Interviewer: The target is a hemerythrin-like metal-binding protein from an unclassified Magnetospirillum, possibly just one domain of it: MPFGGQAMVEIVWQKWFELGNFRIDSEHRVFLDLVMGLNRDFKAGLTPEKQARSLREILKYAEFHFLSEENMMIDIGYPDRQIHTEEHRKLLATLEASIRRLNAGEDILDEFLTFLYEWFCEHTVGVDYRLAQFIAARPG

The starting minibinder is: MRKALLRELLDLMRDFLDEVRSNPNISEAELIEKQKEFFRKYFKIKRKFRADDEEDDDDLDELYREIRSQAIEVSEYVGLLPDMLVSAVRRRR

Designer: Every structure and outcome here is a computed prediction, not a measurement.

Interviewer: The starting binder is our incumbent, the best design so far. Mutate its Leu31 to Asn, Gln35 to Arg and Arg47 to Lys. Does binding drop?

Designer: Yes, predicted binding drops. Position 31 has no steady target contact either way, Arg35 still rests against target Trp16, and Lys47 keeps the salt bridge to target Glu122. Binder Arg50 loses its own bridge to Glu122, but no single mutation can be blamed.

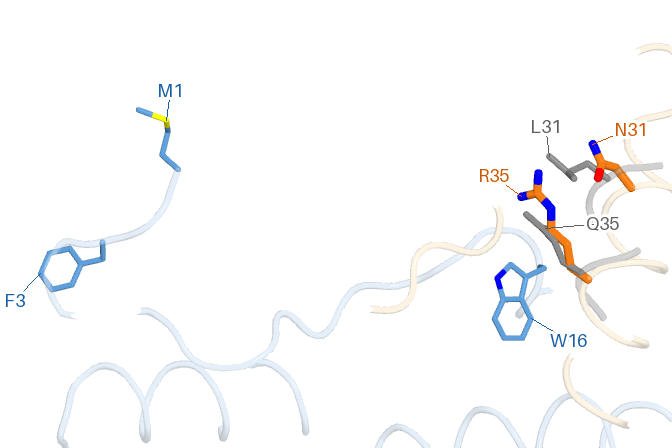
Gln35 to Arg and Leu31 to Asn near target Met1, Phe3 and Trp16, with old side chains gray, new ones orange and target residues blue. Each close-up shows one of several predicted models, with close polar atoms joined by dashes; the text counts only contacts that most of the models share.

Interviewer: In which direction do Glu28 to Asp, Gln35 to Asn and Glu76 to Gln push binding?

Designer: Nowhere much; the prediction stays put. The shorter Asp28 gives up a salt bridge to target Lys15, Asn35 stays against target Trp16, and position 76 loses a faint contact. Arg50's bridge goes again, while new hydrogen bonds to target Tyr129 and the Val125 backbone may compensate.

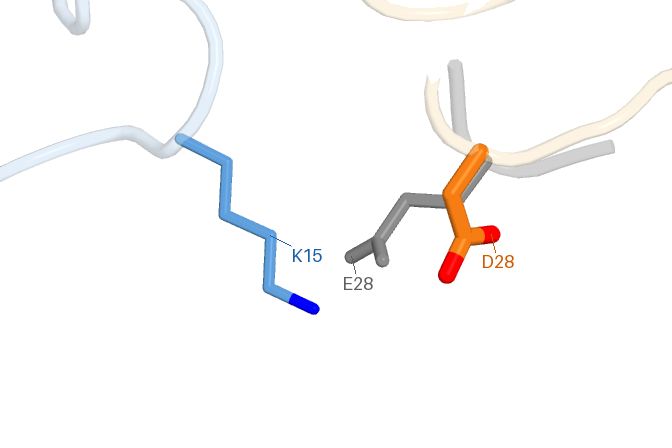
Glu28 to Asp beside target Lys15.

Interviewer: Do Gln35 to Thr, Glu76 to Trp and Gly79 to Asn make the association less stable?

Designer: Yes, it is predicted to be less stable. Thr35 still meets target Trp16, Trp76 finds no steady partner, and Arg50's bridge is lost. Gly79's backbone hydrogen bond to target Gln14 also disappears. That loop may need glycine's conformational freedom, though the mutation isn't isolated.

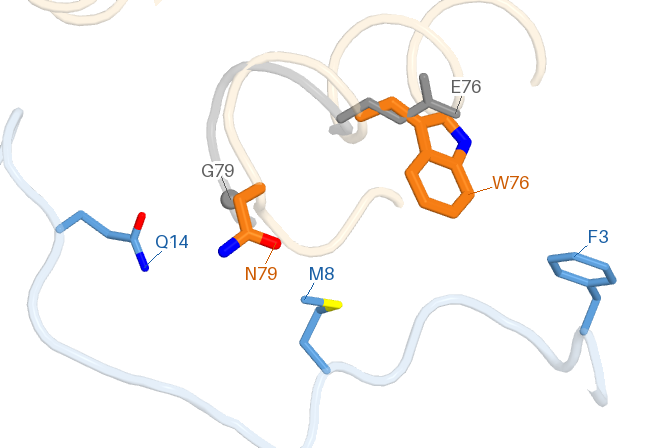
Gly79 to Asn and Glu76 to Trp, with target Phe3, Met8 and Gln14.

Interviewer: Would Glu28 to Ile with Gln35 to Phe bind any differently from the incumbent?

Designer: Yes, far more weakly in the prediction. The complex has no reliable arrangement, so I can't describe new contacts. The old residues met target Lys15 and Trp16. A bulky ring might crowd Trp16, but that is a guess.

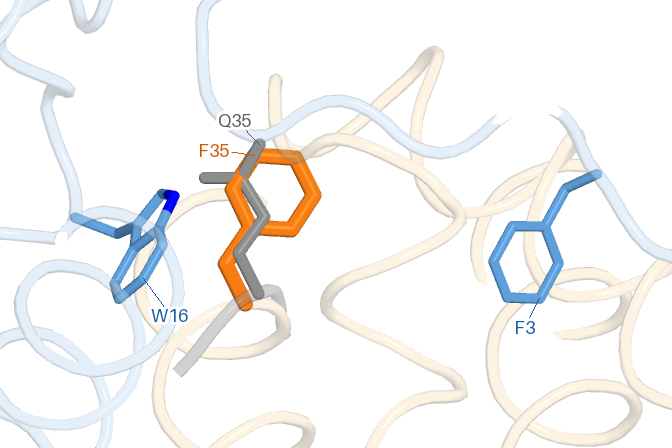
Gln35 to Phe, with target Phe3 and Trp16.

Interviewer: If the binder carried Phe43 to Leu and Met84 to Leu, would binding get stronger?

Designer: No, it is expected to weaken. Phe43 spans target Cys121, Glu122 and Val125, whereas Leu43 reaches only Glu122. Leu84 keeps the contact with target Tyr117. The binder shifts and its Phe39 picks up Cys121, but I suspect that doesn't replace the ring's coverage.

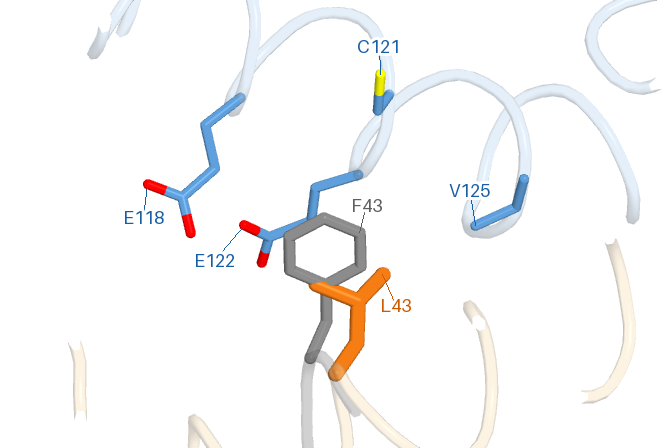
Phe43 to Leu, with target Glu118, Cys121, Glu122 and Val125.

Interviewer: Judge Lys36 to Arg with Leu81 to Ala. Does binding drop?

Designer: No, predicted binding climbs, and this becomes the incumbent. Lys36 lies against target Trp16 and hydrogen-bonds to the Glu18 backbone. Arg36 bonds to the backbone of both and reaches target Val125 and Tyr129, plausibly because its broad guanidinium offers more donors. Position 81 only grazes the target either way, though it may contribute. As the binder shifts, its Arg40 bonds to the Val125 backbone, while Phe43 leaves Val125 and Arg50 loses its bridge.

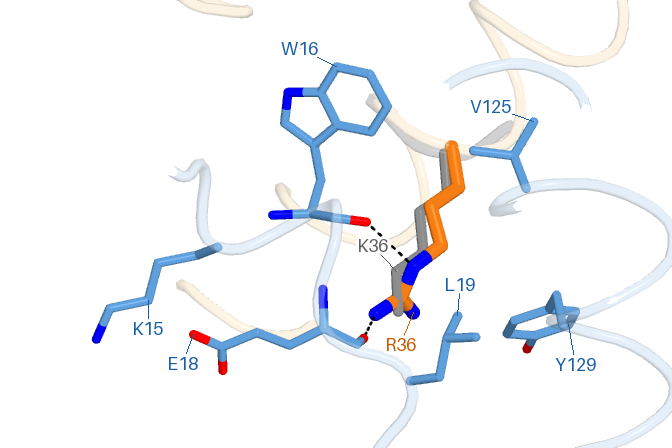
Lys36 to Arg among target Lys15, Trp16, Glu18, Leu19, Val125 and Tyr129.

Interviewer: Which way do Ile32 to Trp, Arg40 to Tyr, Arg47 to Asn and Met84 to Tyr push binding?

Designer: Sharply downward, by prediction, with no trustworthy docking. All four were contact residues: Ile32 against target Lys15 and Trp16, Arg40 at Val125 and Tyr129, Arg47 paired with Glu122, and Met84 against Met8, Ile11 and Tyr117. Added bulk and lost positive charge are both plausible causes.

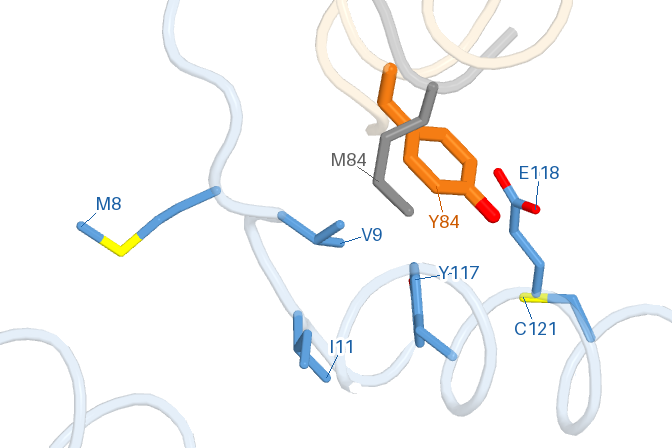
Met84 to Tyr, with target Met8, Val9, Ile11, Tyr117, Glu118 and Cys121.

Interviewer: Does Phe39 to Leu make the association less stable?

Designer: No, the modelled association becomes more stable, giving a new incumbent. Leucine touches target Trp16 and Val125 just as phenylalanine does. Binder Arg36 now settles against Trp16, and Met84 trades target Met8 for Thr114 and Glu118. I infer that the smaller hydrophobic side chain lets its neighbors fit better.

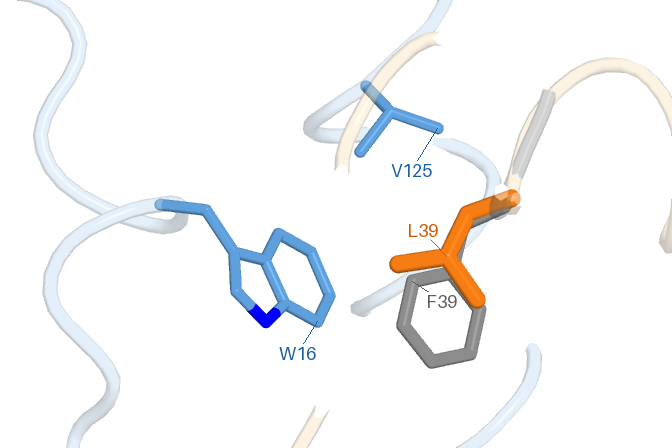
Phe39 to Leu, with target Trp16 and Val125.

Interviewer: Would Phe43 to Lys leave the binder binding any differently?

Designer: Yes, much more weakly, according to the prediction. The ring covers target Glu118, Cys121 and Glu122. Lysine keeps only Glu122 and adds a salt bridge to target Glu87, while binder Lys46 replaces Arg47 as Glu122's bridging partner. Despite the surrounding acids, this site seems to prefer a broad nonpolar face, which fits the leucine mutant too.

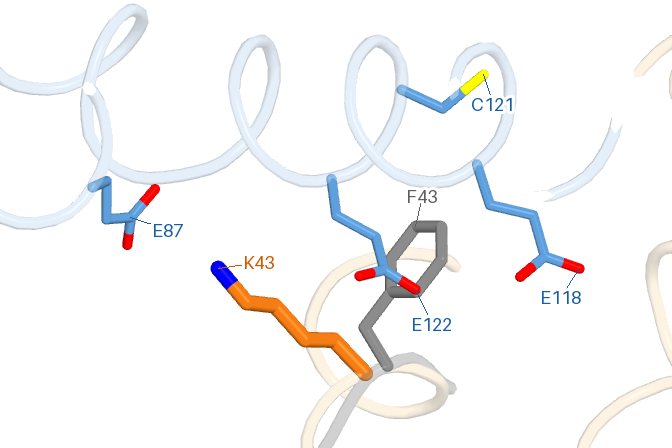
Phe43 to Lys, with target Glu87, Glu118, Cys121 and Glu122.

Interviewer: With Glu28 to Lys, Arg40 to Glu, Leu80 to Phe and Met84 to Arg, would binding get stronger?

Designer: No, it is predicted to weaken greatly. Lys28 puts a positive charge near target Lys15, Glu40 loses the hydrogen bond to the target's Val125 backbone, and Arg84 keeps target Thr114 but leaves Tyr117 and Glu118. Phe80 adds a Glu118 contact, but the binder shifts and Arg36 no longer lies against Trp16. Any of the charge changes could be costly.

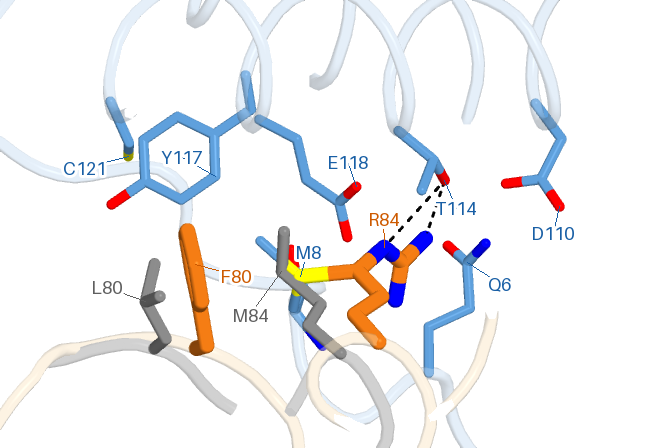
Met84 to Arg and Leu80 to Phe, with target Gln6, Met8, Asp110, Thr114, Tyr117, Glu118 and Cys121.

Interviewer: Judge Ser87 to Asn. Does binding drop?

Designer: No, the prediction holds steady, and the incumbent stays. Serine only brushes target Glu118 and asparagine has no lasting contact, so little seems to be at stake. Binder Ala81 gains contact with target Val9, without evident benefit.

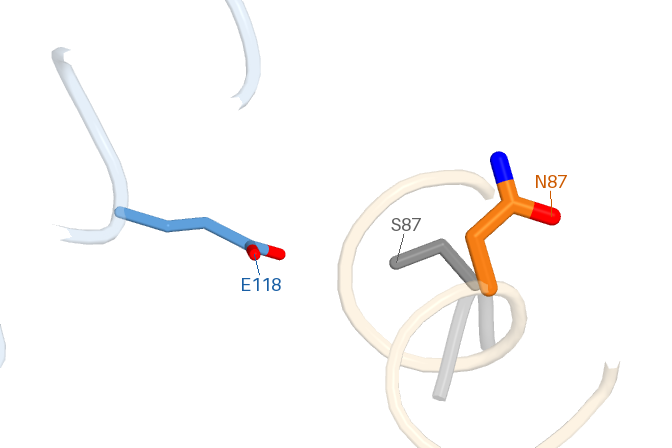
Ser87 to Asn near target Glu118.

Interviewer: In which direction does Glu28 to Pro push binding?

Designer: Neither; predicted binding stays about level, so we keep Glu28. Proline loses all contact with target Lys15, suggesting that the salt bridge is dispensable, as the Asp28 mutant also hints. Position 28 lies near the start of its helix, where proline is often tolerated.

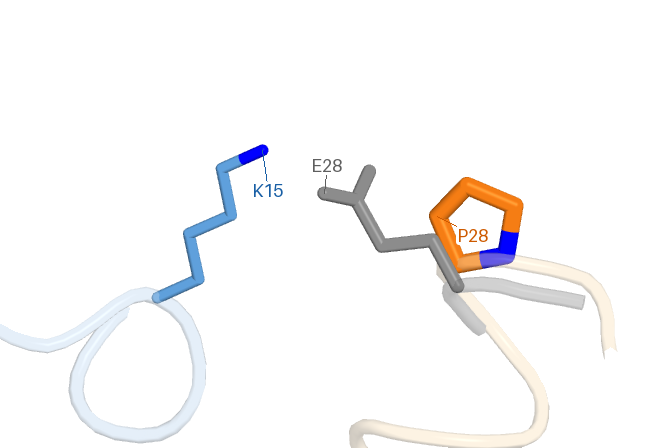
Glu28 to Pro beside target Lys15.

Interviewer: Do Gln35 to Pro, Arg36 to Tyr and Tyr42 to Lys destabilize the association?

Designer: Yes, severely in the prediction, and the binder's placement becomes uncertain. Tyr42 only skims target Glu118, but Gln35 and Arg36 both meet target Trp16. Tyrosine cannot reproduce arginine's set of hydrogen bonds, and a mid-helix proline may distort the main binding helix. I can't separate those effects.

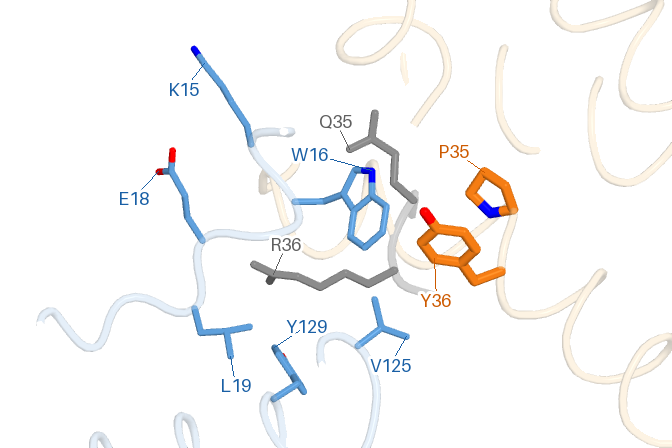
Arg36 to Tyr and Gln35 to Pro, laid onto the earlier design's pose, with target Lys15, Trp16, Glu18, Leu19, Val125 and Tyr129.

Interviewer: Would Gln35 to Arg alone bind any differently from the incumbent?

Designer: Yes, predicted binding is weaker. Arg35 still touches target Trp16, and binder Ile72 gains target Phe3, but Arg36 loses its packing against Trp16. The longer, charged side chain may disturb its neighbor. This mutation could also have contributed to the first mutant's decline.

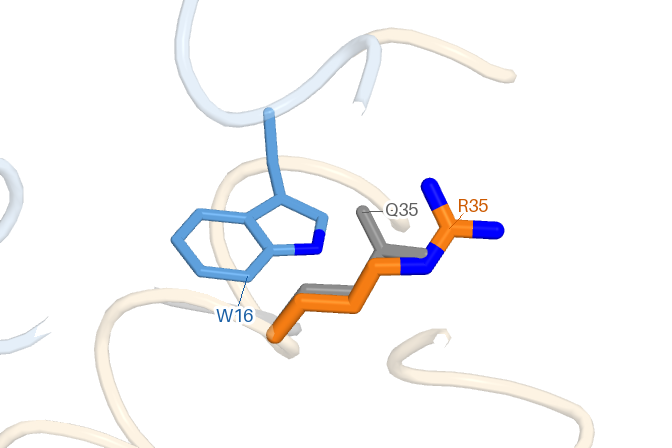
Gln35 to Arg beside target Trp16.

Interviewer: If the binder carried Phe49 to Leu, Leu60 to Phe and Met84 to Phe, would binding get stronger?

Designer: Yes, it is predicted to strengthen, and this mutant takes over as incumbent. Positions 49 and 60 make no steady target contact. Phe84 meets target Thr114, Tyr117 and Glu118, as methionine does, while binder Arg50 gains a bridge to Glu118 and Leu80 reaches Trp16. A rigid ring may suit that patch, but the other two mutations could help by adjusting the binder's fold.

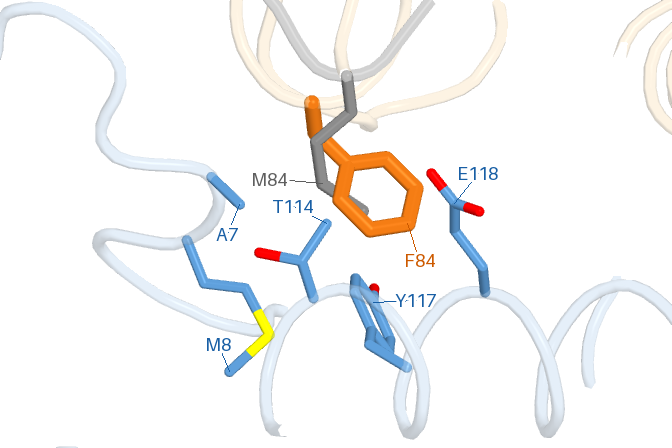
Met84 to Phe, with target Ala7, Met8, Thr114, Tyr117 and Glu118.

Interviewer: Judge Tyr42 to Leu, Glu66 to Arg, Ser87 to Asn and Val89 to Ile. Does binding drop?

Designer: No, computed binding climbs, and all four are kept. Positions 42, 66 and 89 have no steady target contact, and Asn87 gives up a hydrogen bond that Ser87 now makes to target Glu118. Those contacts don't explain the gain. It may be indirect, since binder Phe43 regains target Val125 and Phe84 adds Val9 and Cys121.

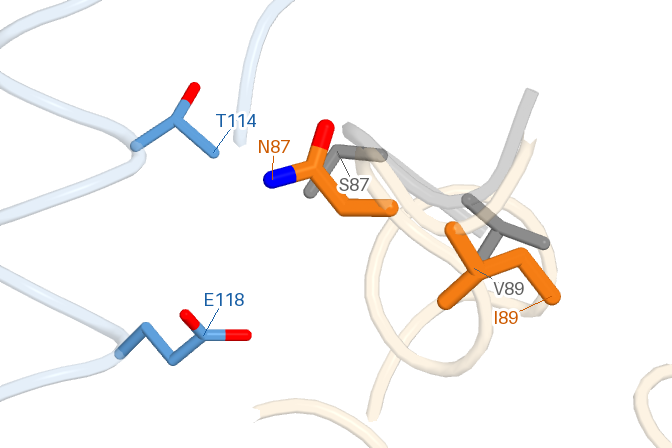
Ser87 to Asn and Val89 to Ile, with target Thr114 and Glu118.

Interviewer: Which design is best overall?

Designer: That last mutant, predicted to bind far better than the start, with a confidently modelled interface: MRKALLRELLDLMRDFLDEVRSNPNISEAELIEKQREFLRKLFKIKRKLRADDEEDDDDFDELYRRIRSQAIEVSEYVGLAPDFLVNAIRRRR

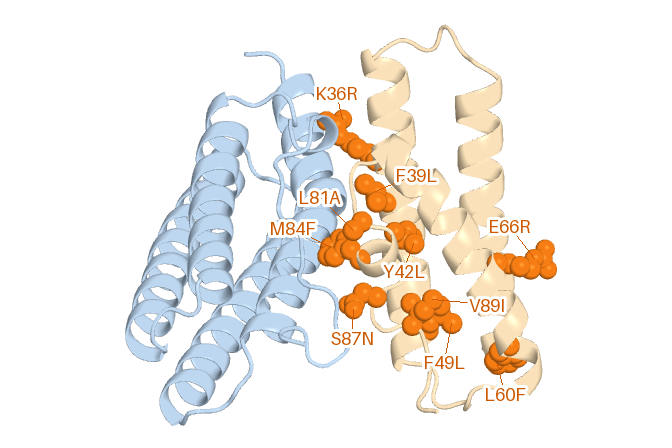
The whole final complex, with the target pale blue, the binder pale orange and side chains that differ from the start as orange spheres.

Interviewer: What does this target want from a binder?

Designer: The predictions favor well-fitted nonpolar contact around target Trp16, Tyr117, Cys121 and Val125. Binder Ile32, Leu39 and Leu80 gather around Trp16, and Phe43 and Phe84 cover the helix carrying Tyr117 and Cys121. Size depends on the site: leucine beats phenylalanine at 39, while the ring is favored at 43.

The favored design also has Arg36 and Arg40 hydrogen-bonding to the target's backbone, and a loop whose Val78 and Gly79 make backbone hydrogen bonds to target Trp16 and Gln14. Binder Lys46, Arg47 and Arg50 supply positive charge for target Glu118 and Glu122. Position 35 appears to suit a modest, neutral amide, while Glu28's salt bridge looks optional.

The clearest things to avoid are lysine at 43, even with its new salt bridge, and arginine at 35. Less certainly, since these come in combinations, the predictions disfavor proline or a bulky ring at 35, replacing Arg36, Arg40 or Gly79, and putting a charge at 84.